# Reshaping a minibinder against a LysM domain protein

The target is a LysM peptidoglycan-binding domain-containing protein from Biomaibacter acetigenes, and the sequence used here may be a single domain of it. The site combines an extended N-terminal segment with neighbouring helices and loops.

Target sequence: MIKGDNMLHRLELYGRGQKYSVESGDTWCSLANRFLGNPHLWWAIASANGIDDPTQEPRSGTVILIPDYNDVLQVIEQ

Starting minibinder, 74 residues: SDEELLREVRRRAERRLKEPVRAALIKPVPGAEDDTKYIRVHFESGRVVNLVRIRIGEDRFKLFAIGREAAAFQ

Backbone model:
Amino acid sequence: MIKGDNMLHRLELYGRGQKYSVESGDTWCSLANRFLGNPHLWWAIASANGIDDPTQEPRSGTVILIPDYNDVLQVIEQ
Amino acid sequence: SDEELLREVRRRAERRLKEPVRAALIKPVPGAEDDTKYIRVHFESGRVVNLVRIRIGEDRFKLFAIGREAAAFQ
């Protein structure tokens, strides 16, 4: 059950962050672990980059935005 | 349970977009843990919405739309 919050919300993580060029073998979860310290935060990276299908790993050579960790925390806290 | 999650997701998606849902599916994300779920929702209209459920507390979760259709949830 989804508790405490009964609204569906767009996830927005634009603005602050750093660019990173995806390397062979990277996954959304491994990037979240490496850059945000928590592999469970893969959704934040996917959302910051407008990814429609996170079941597909990021493509090698693609430049992606790694959102600022404090912005990610604001989404969780809000 | 996953069944309860999908039932609630269907209810909320139909209420928010005012369209009947044809199917809602939890889909695996490589390396993802059970606390975060990715759900794809197919509407009878042909609309597809990609949702993520995240844990924000012991008994609290948030449900977010991601990708190109996320704007529909503004």
């Amino acid at each position: 059950m989804i508790k405490g919050d009964n609204m569906l919300h767009r996830l927005e993580l634009y603005g602050r962050g750093q660019k990173y060029s995806v390397e062979s073998g990277d996954t959304w979860c491994s990037l979240a672990n490496r850059f945000l310290g928590n592999p469970h935060l893969w959704w934040a990276i996917a959302s910051a980059n407008g990814i429609d299908d996170p079941t597909q790993e990021p493509r090698s050579g693609t430049v992606i935005l790694i959102p600022d960790y404090n912005d990610v925390l604001q989404v969780i806290e809000q | 349970s996953d069944e309860e999650l999908l039932r609630e997701v269907r209810r909320r998606a139909e209420r928010r977009l005012k369209e009947p849902v044809r199917a809602a599916l939890i889909k695996p994300v490589p390396g993802a843990e059970d606390d975060t779920k990715y759900i794809r929702v197919h509407f009878e209209s042909g609309r597809v919405v990609n949702l993520v459920r995240i844990r924000i507390g012991e008994d609290r979760f948030k449900l977010f739309a991601i990708g190109r259709e996320a704007a529909a949830f503004q």

Every structure and verdict on binding here is computed, and none has been checked by experiment.

Initially, the binder's fourth strand forms backbone hydrogen bonds with target His9 and Leu11, while its second and third strands cover target Trp42, Trp43 and Pro54. Each candidate is compared with the parent, meaning the best design so far.

## 1. Asp59→Gly

Asp59→Gly leaves predicted affinity about the same. In the parent, this loop aspartate rests against target Lys3 and forms a salt bridge with it, whereas glycine only grazes target Met1. The bridge apparently adds little, as is common where water competes for the charges. The parent is kept.

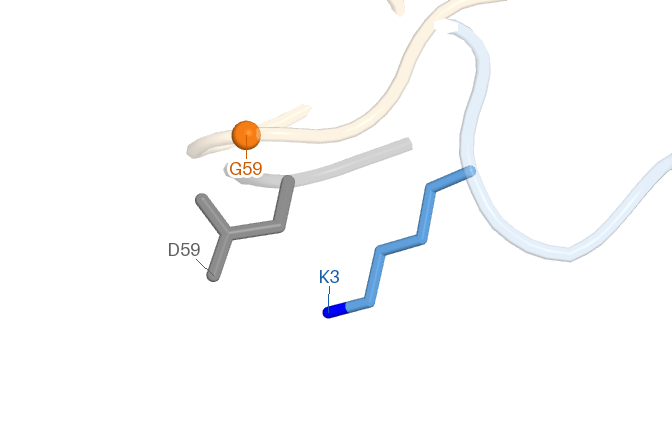
Asp59→Gly near target Lys3, with the old side chain in gray, the new residue in orange and target residues in blue. These views use one predicted model apiece and draw its polar contacts as dashes; the text goes by what most predictions agree on, which may be fewer bonds.

## 2. Phe64→Ser

With Phe64→Ser, the candidate is a poorer predicted binder. Phenylalanine reaches from the fourth strand to target His9, Leu11 and Val75, and the serine variant cannot be placed reliably on the target. A small polar side chain probably fails to cover this largely nonpolar patch, so Phe64 stays.

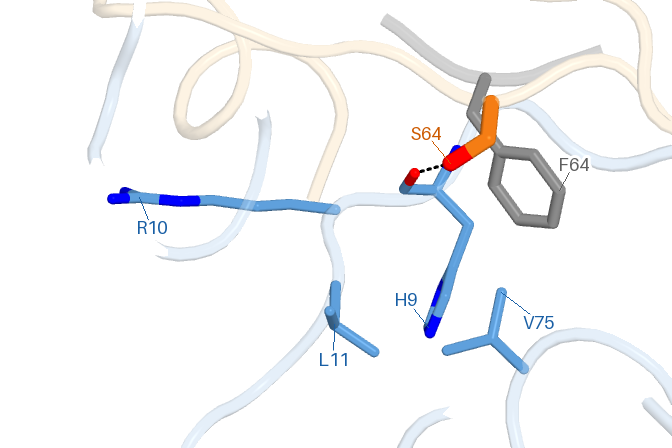
Phe64→Ser with target His9, Arg10, Leu11 and Val75.

## 3. Leu63→Val/Ile66→Lys/Ala70→Ile

Predicted affinity is lower for Leu63→Val/Ile66→Lys/Ala70→Ile. In the parent, Leu63 on the fourth strand meets target Ile2 and Leu8, loop residue Ile66 meets target Pro54, and Ala70 in the second helix meets target Arg10.

The candidate has no dependable binding arrangement and is dropped. Shortening the leucine, putting a charge on a nonpolar surface or crowding the alanine's site could each be responsible.

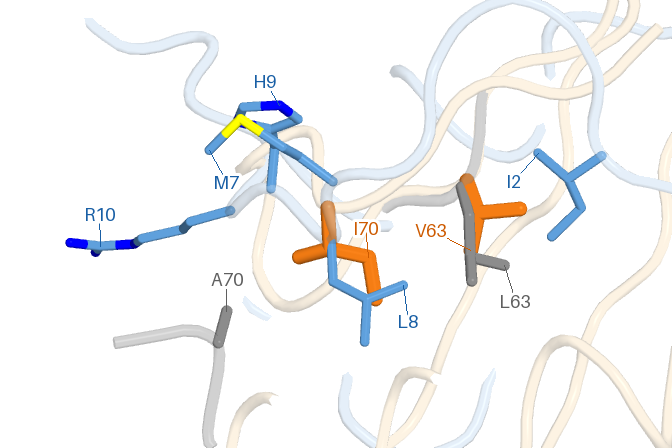
Leu63→Val and Ala70→Ile, overlaid on the parent's pose, with target Ile2, Leu8, His9 and Arg10.

## 4. Arg12→Lys

Arg12→Lys gives a comparable predicted binder. Arginine in the first helix lies against target Ile2 and hydrogen-bonds to its backbone. Lysine touches target Met7 instead, and binder Arg53 also loses contact with target Ile2. The hydrogen bond seems dispensable, but the exchange brings no advantage and is not retained.

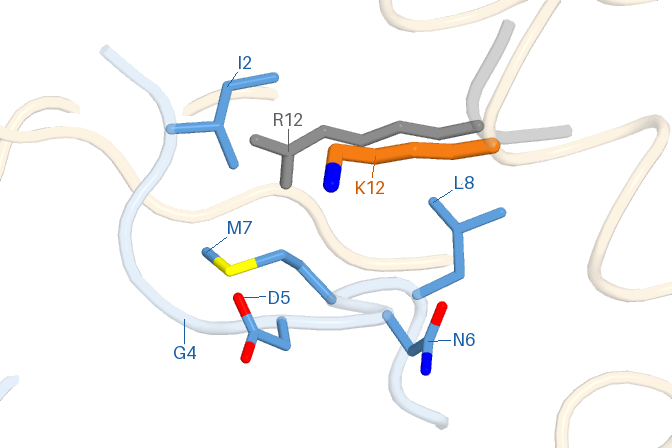
Arg12→Lys beside target Ile2, Met7 and Leu8.

## 5. Arg40→Ile

Predicted affinity holds steady after Arg40→Ile. The arginine on the second strand forms a salt bridge with target Asp53, while isoleucine finds no consistent partner. As at binder position 59, an attractive-looking charge pair appears to contribute little overall. The parent is unchanged.

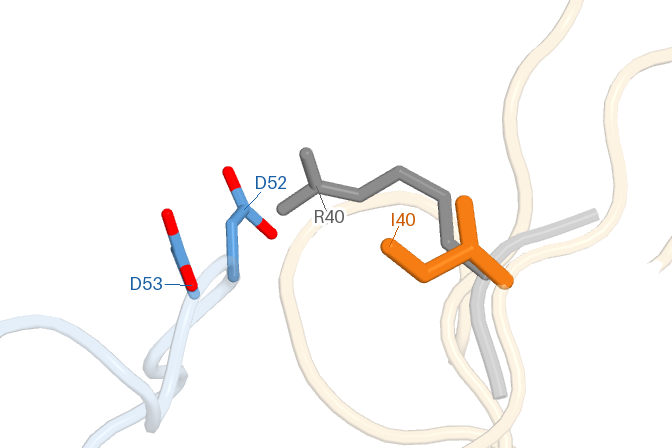
Arg40→Ile opposite target Asp52 and Asp53.

## 6. Val29→Met

Val29→Met makes neither a better nor a poorer predicted binder. Either side chain at this loop position contacts target Trp42 and Pro54, although with methionine, binder Ala32 no longer touches the tryptophan. The extra length reaches no new partner, which may explain the tie. Valine remains.

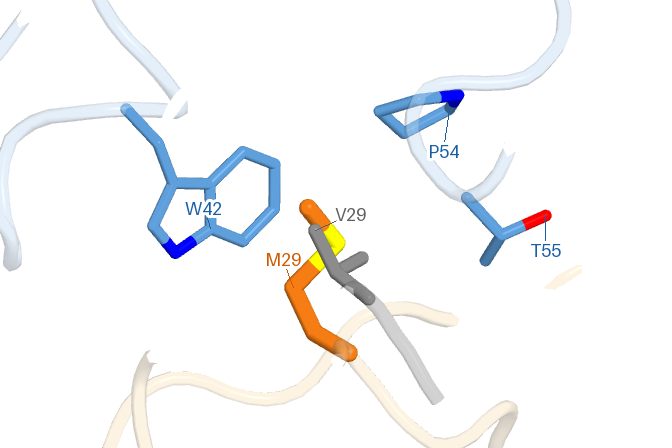
Val29→Met against target Trp42, Pro54 and Thr55.

## 7. Tyr38→Phe

With Tyr38→Phe, the candidate is a better predicted binder. Both rings extend from the second strand onto target Pro54 and Thr55, and nearby binder Arg40 gains a hydrogen bond to the backbone of target Asp52.

The only chemical difference is the hydroxyl group. Removing it may lower the cost of shedding water, or let the neighbouring residues settle closer. This candidate becomes the parent.

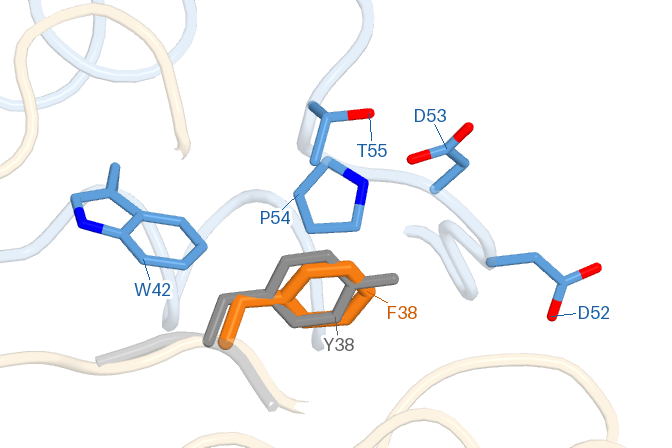
Tyr38→Phe among target Trp42, Asp52, Pro54 and Thr55.

## 8. Gly67→Arg

Predicted affinity is far lower with Gly67→Arg. The loop glycine sits just within reach of target Gly50, Ile51 and Asp52, and the arginine variant yields no trustworthy complex. There may be no room for a long side chain, or the loop may need backbone angles that glycine adopts most easily. Gly67 is kept.

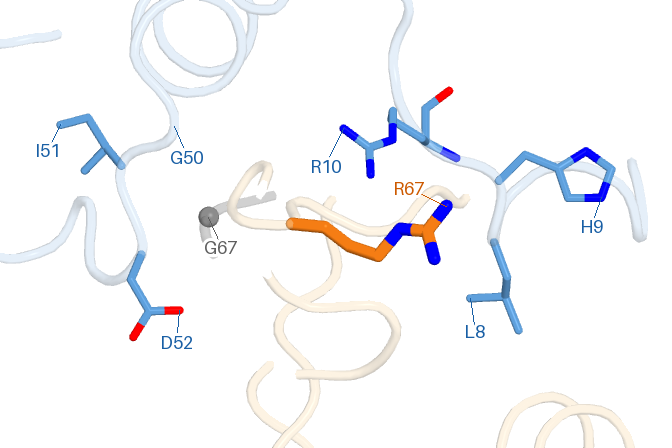
Gly67→Arg with target Gly50, Ile51 and Asp52 and the stretch from Leu8 to Arg10.

## 9. Pro30→Arg

Pro30→Arg produces a poorer predicted binder. The loop proline rests on target Thr55, whereas arginine merely brushes target Thr27, Cys29 and Glu57. Contacts around target His40 and Trp42 are reshuffled, and binder Arg40 loses its hydrogen bond to target Asp52.

Proline's rigid ring probably helps shape the loop as well as supplying a compact contact. The change is discarded.

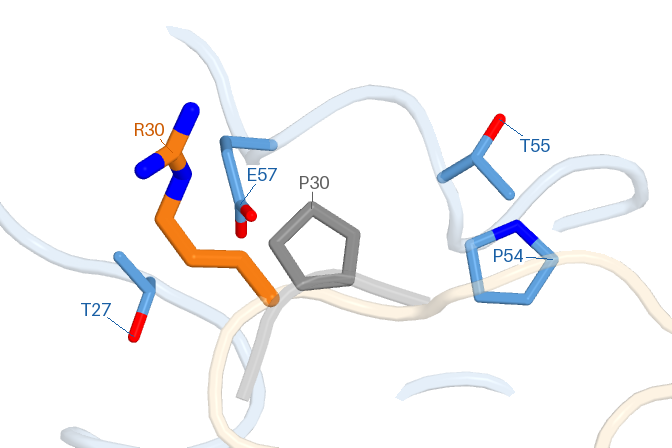
Pro30→Arg near target Thr27, Pro54, Thr55 and Glu57.

## 10. Glu8→Gln/Ile54→Leu/Phe64→Met

Together, Glu8→Gln/Ile54→Leu/Phe64→Met lower predicted affinity. In the first helix, glutamine gives up glutamate's contact with target Ile2. On the third strand, leucine meets target Trp43 as isoleucine does. Binder Phe64 touches target His9, Leu11 and Trp43 in this parent, while methionine reaches target Trp43 and Val75.

Losing the ring is a plausible cause given candidate 2, but its effect is not isolated here. None of these changes carries forward.

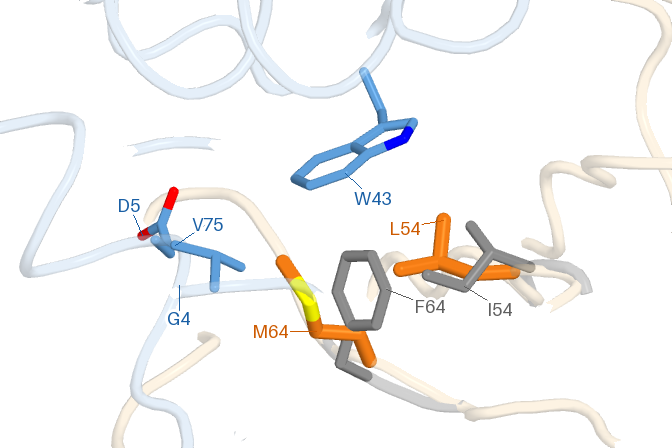
Phe64→Met and Ile54→Leu near target Trp43 and Val75, with the parent overlaid on the candidate's pose.

## 11. Ile54→Phe

The Ile54→Phe candidate is a poorer predicted binder. Isoleucine contacts only target Trp43, while phenylalanine also reaches target His40, Leu41 and Ile76. Other contacts appear too, but binder Glu33 and Lys62 lose their hydrogen bonds to target His40 and Val75, respectively, and binder Arg12 leaves target Leu8.

The bulkier ring may shift the surrounding fit, so touching more of the target need not help. Ile54 stays.

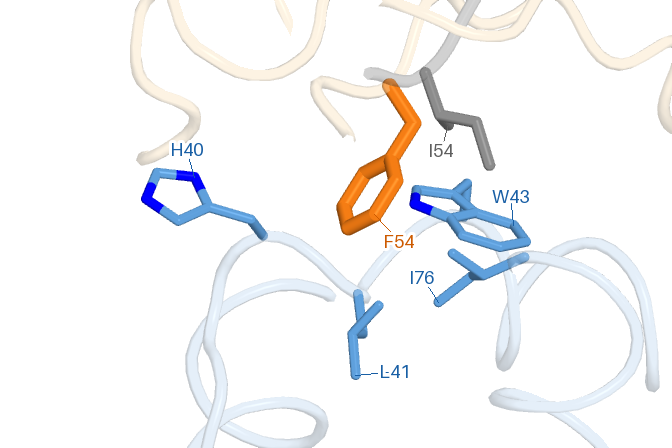
Ile54→Phe among target His40, Leu41, Trp43 and Ile76.

## 12. Leu51→Ile/Leu63→Phe

For Leu51→Ile/Leu63→Phe, predicted affinity is lower. The parent's leucines, on the third and fourth strands, both touch target Leu8. The new isoleucine preserves that contact, but the phenylalanine loses it and keeps only the backbone pairing with target His9. Binder Ile66 also moves from target Pro54 to Leu11, and binder Phe61 leaves target Ile2.

Leucine may fit best at binder position 63, although neither replacement there is tested alone. The parent stands.

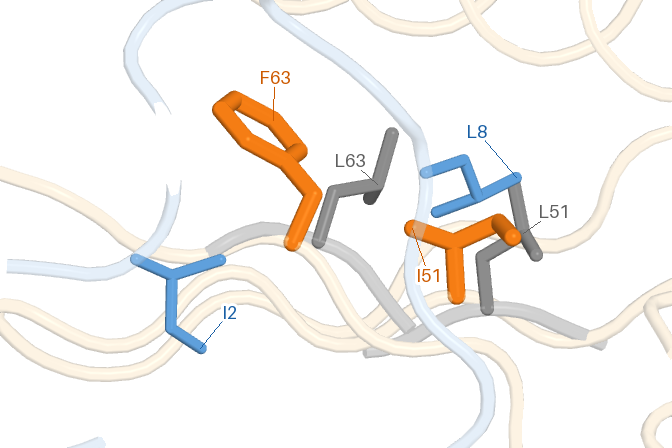
Leu63→Phe and Leu51→Ile beside target Ile2 and Leu8.

## 13. Arg12→Leu/Glu33→Asn

Predicted affinity is higher for Arg12→Leu/Glu33→Asn. Leucine gives up arginine's hydrogen bond and only skims target Ile2 and Leu8. In the loop, asparagine preserves glutamate's packing and hydrogen bond with target His40. Nearby, binder Thr36 gains contacts with target His40 and Trp43 and a hydrogen bond to target Trp42.

The shorter, neutral asparagine may let this region sit closer, and leucine may suit the nonpolar N-terminal residues. Their contributions cannot be separated, and both enter the parent.

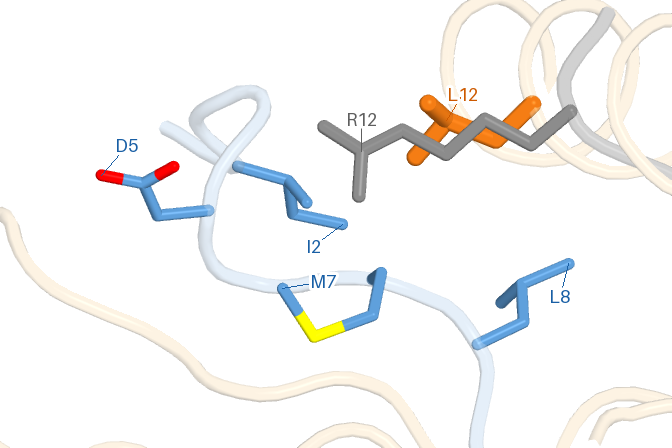
Arg12→Leu with target Ile2, Asp5, Met7 and Leu8.

## 14. Asn50→Ala

Asn50→Ala yields a better predicted binder. Asparagine on the third strand hydrogen-bonds to the backbone of target Asp52, which alanine touches only lightly. Binder Arg53 also loses contact with target Ile2, and binder Lys62 loses its hydrogen bond to target Val75.

These losses do not explain the improvement. Perhaps burying the amide costs more than its hydrogen bond returns. Alanine is carried forward.

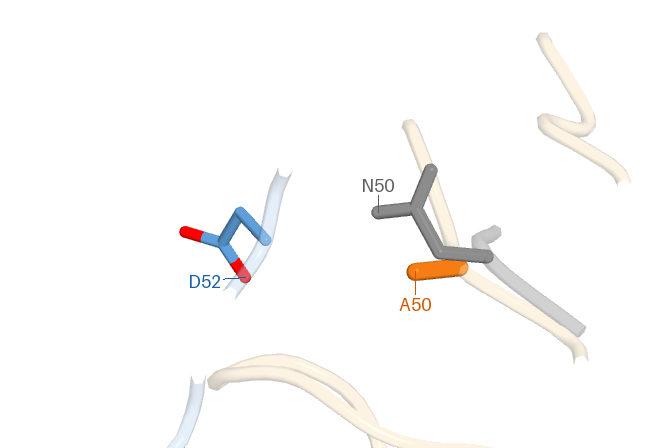
Asn50→Ala next to target Asp52.

## 15. Thr36→Ser/Lys37→Leu/Phe73→Met

Thr36→Ser/Lys37→Leu/Phe73→Met brings higher predicted affinity. On the second strand, serine keeps threonine's interactions with target Trp42, but trades packing against target His40 and Trp43 for a hydrogen bond to the histidine's backbone. Binder position 37 has no lasting target contact with either side chain.

Near the binder's C-terminus, Phe73 touches target Leu8, whereas Met73 lies against target Arg10 and hydrogen-bonds to it through its own backbone. Binder Phe38, Ala50 and Ala71 gain contacts with target Trp42, Asp52 and Tyr14, respectively. This suggests a broadly closer fit, with no single change to credit. All three join the parent.

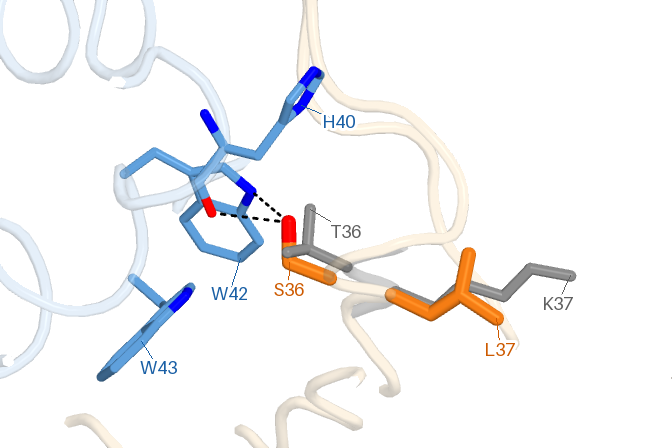
Thr36→Ser and Lys37→Leu with target His40, Trp42 and Trp43.

## 16. Glu8→Val

After Glu8→Val, predicted affinity is essentially unchanged. Valine loses glutamate's contact with target Ile2. Elsewhere, a hydrogen bond to target Val75 returns, while those from binder Arg16 and Ala65 to target Leu8 and His9 disappear. Gains and losses may offset each other, and the glutamate's contact seems minor. The parent is retained.

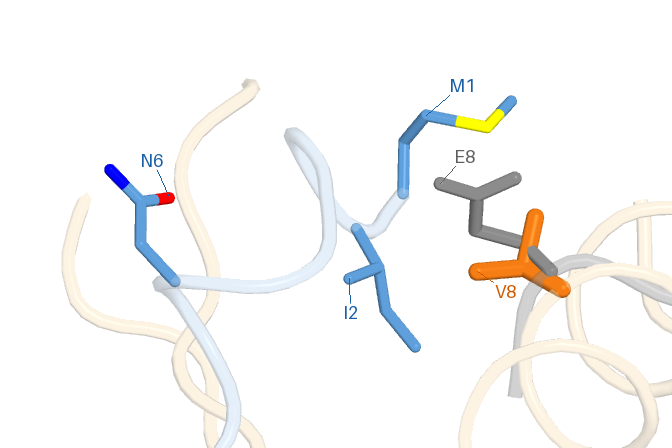
Glu8→Val near target Met1, Ile2 and Asn6.

## The resulting design

Candidate 15 is the best overall and a far better predicted binder than the start, with a confidently modelled interface. It carries Arg12→Leu/Glu33→Asn/Thr36→Ser/Lys37→Leu/Tyr38→Phe/Asn50→Ala/Phe73→Met.

Final sequence: SDEELLREVRRLAERRLKEPVRAALIKPVPGANDDSLFIRVHFESGRVVALVRIRIGEDRFKLFAIGREAAAMQ

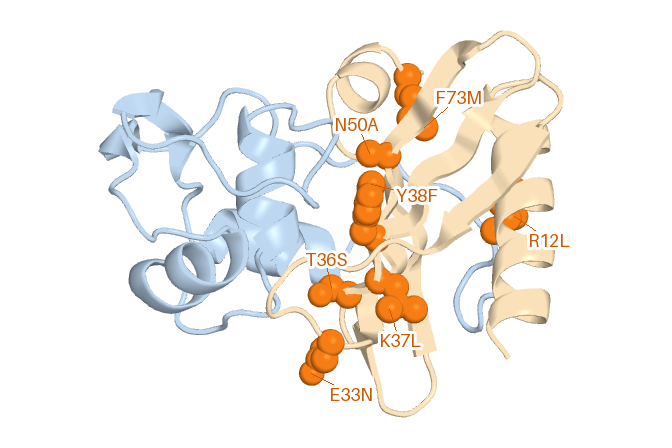
The whole final complex, with the target in pale blue, the binder in pale orange and side chains that differ from the start as orange spheres.

## What this target wants from a binder

The predictions favor a strand paired with the backbone of target His9 and supported by nonpolar side chains. Binder Phe64 covers target His9, Leu11 and Val75, while binder Leu51 and Leu63 meet target Leu8, though the case for these leucines rests on combined changes.

Over target Trp42, Trp43, Pro54 and Thr55, the favored binder residues are phenylalanine at 38, isoleucine at 54 and proline at 30. Beside target Asp52, small residues do best, with alanine at binder position 50 and glycine at 67. Short, neutral hydrogen-bonding residues at binder positions 33 and 36 appear to suit target His40 and Trp42, but they, like Leu12, Leu37 and Met73, are supported only in combination.

The predictions argue against arginine at binder position 30 and especially 67, a small polar residue at 64, and a bulky ring at 54. The salt bridges to target Lys3 and Asp53 each seem optional, so the better guide on this surface appears to be how well a side chain's size and polarity match its surroundings.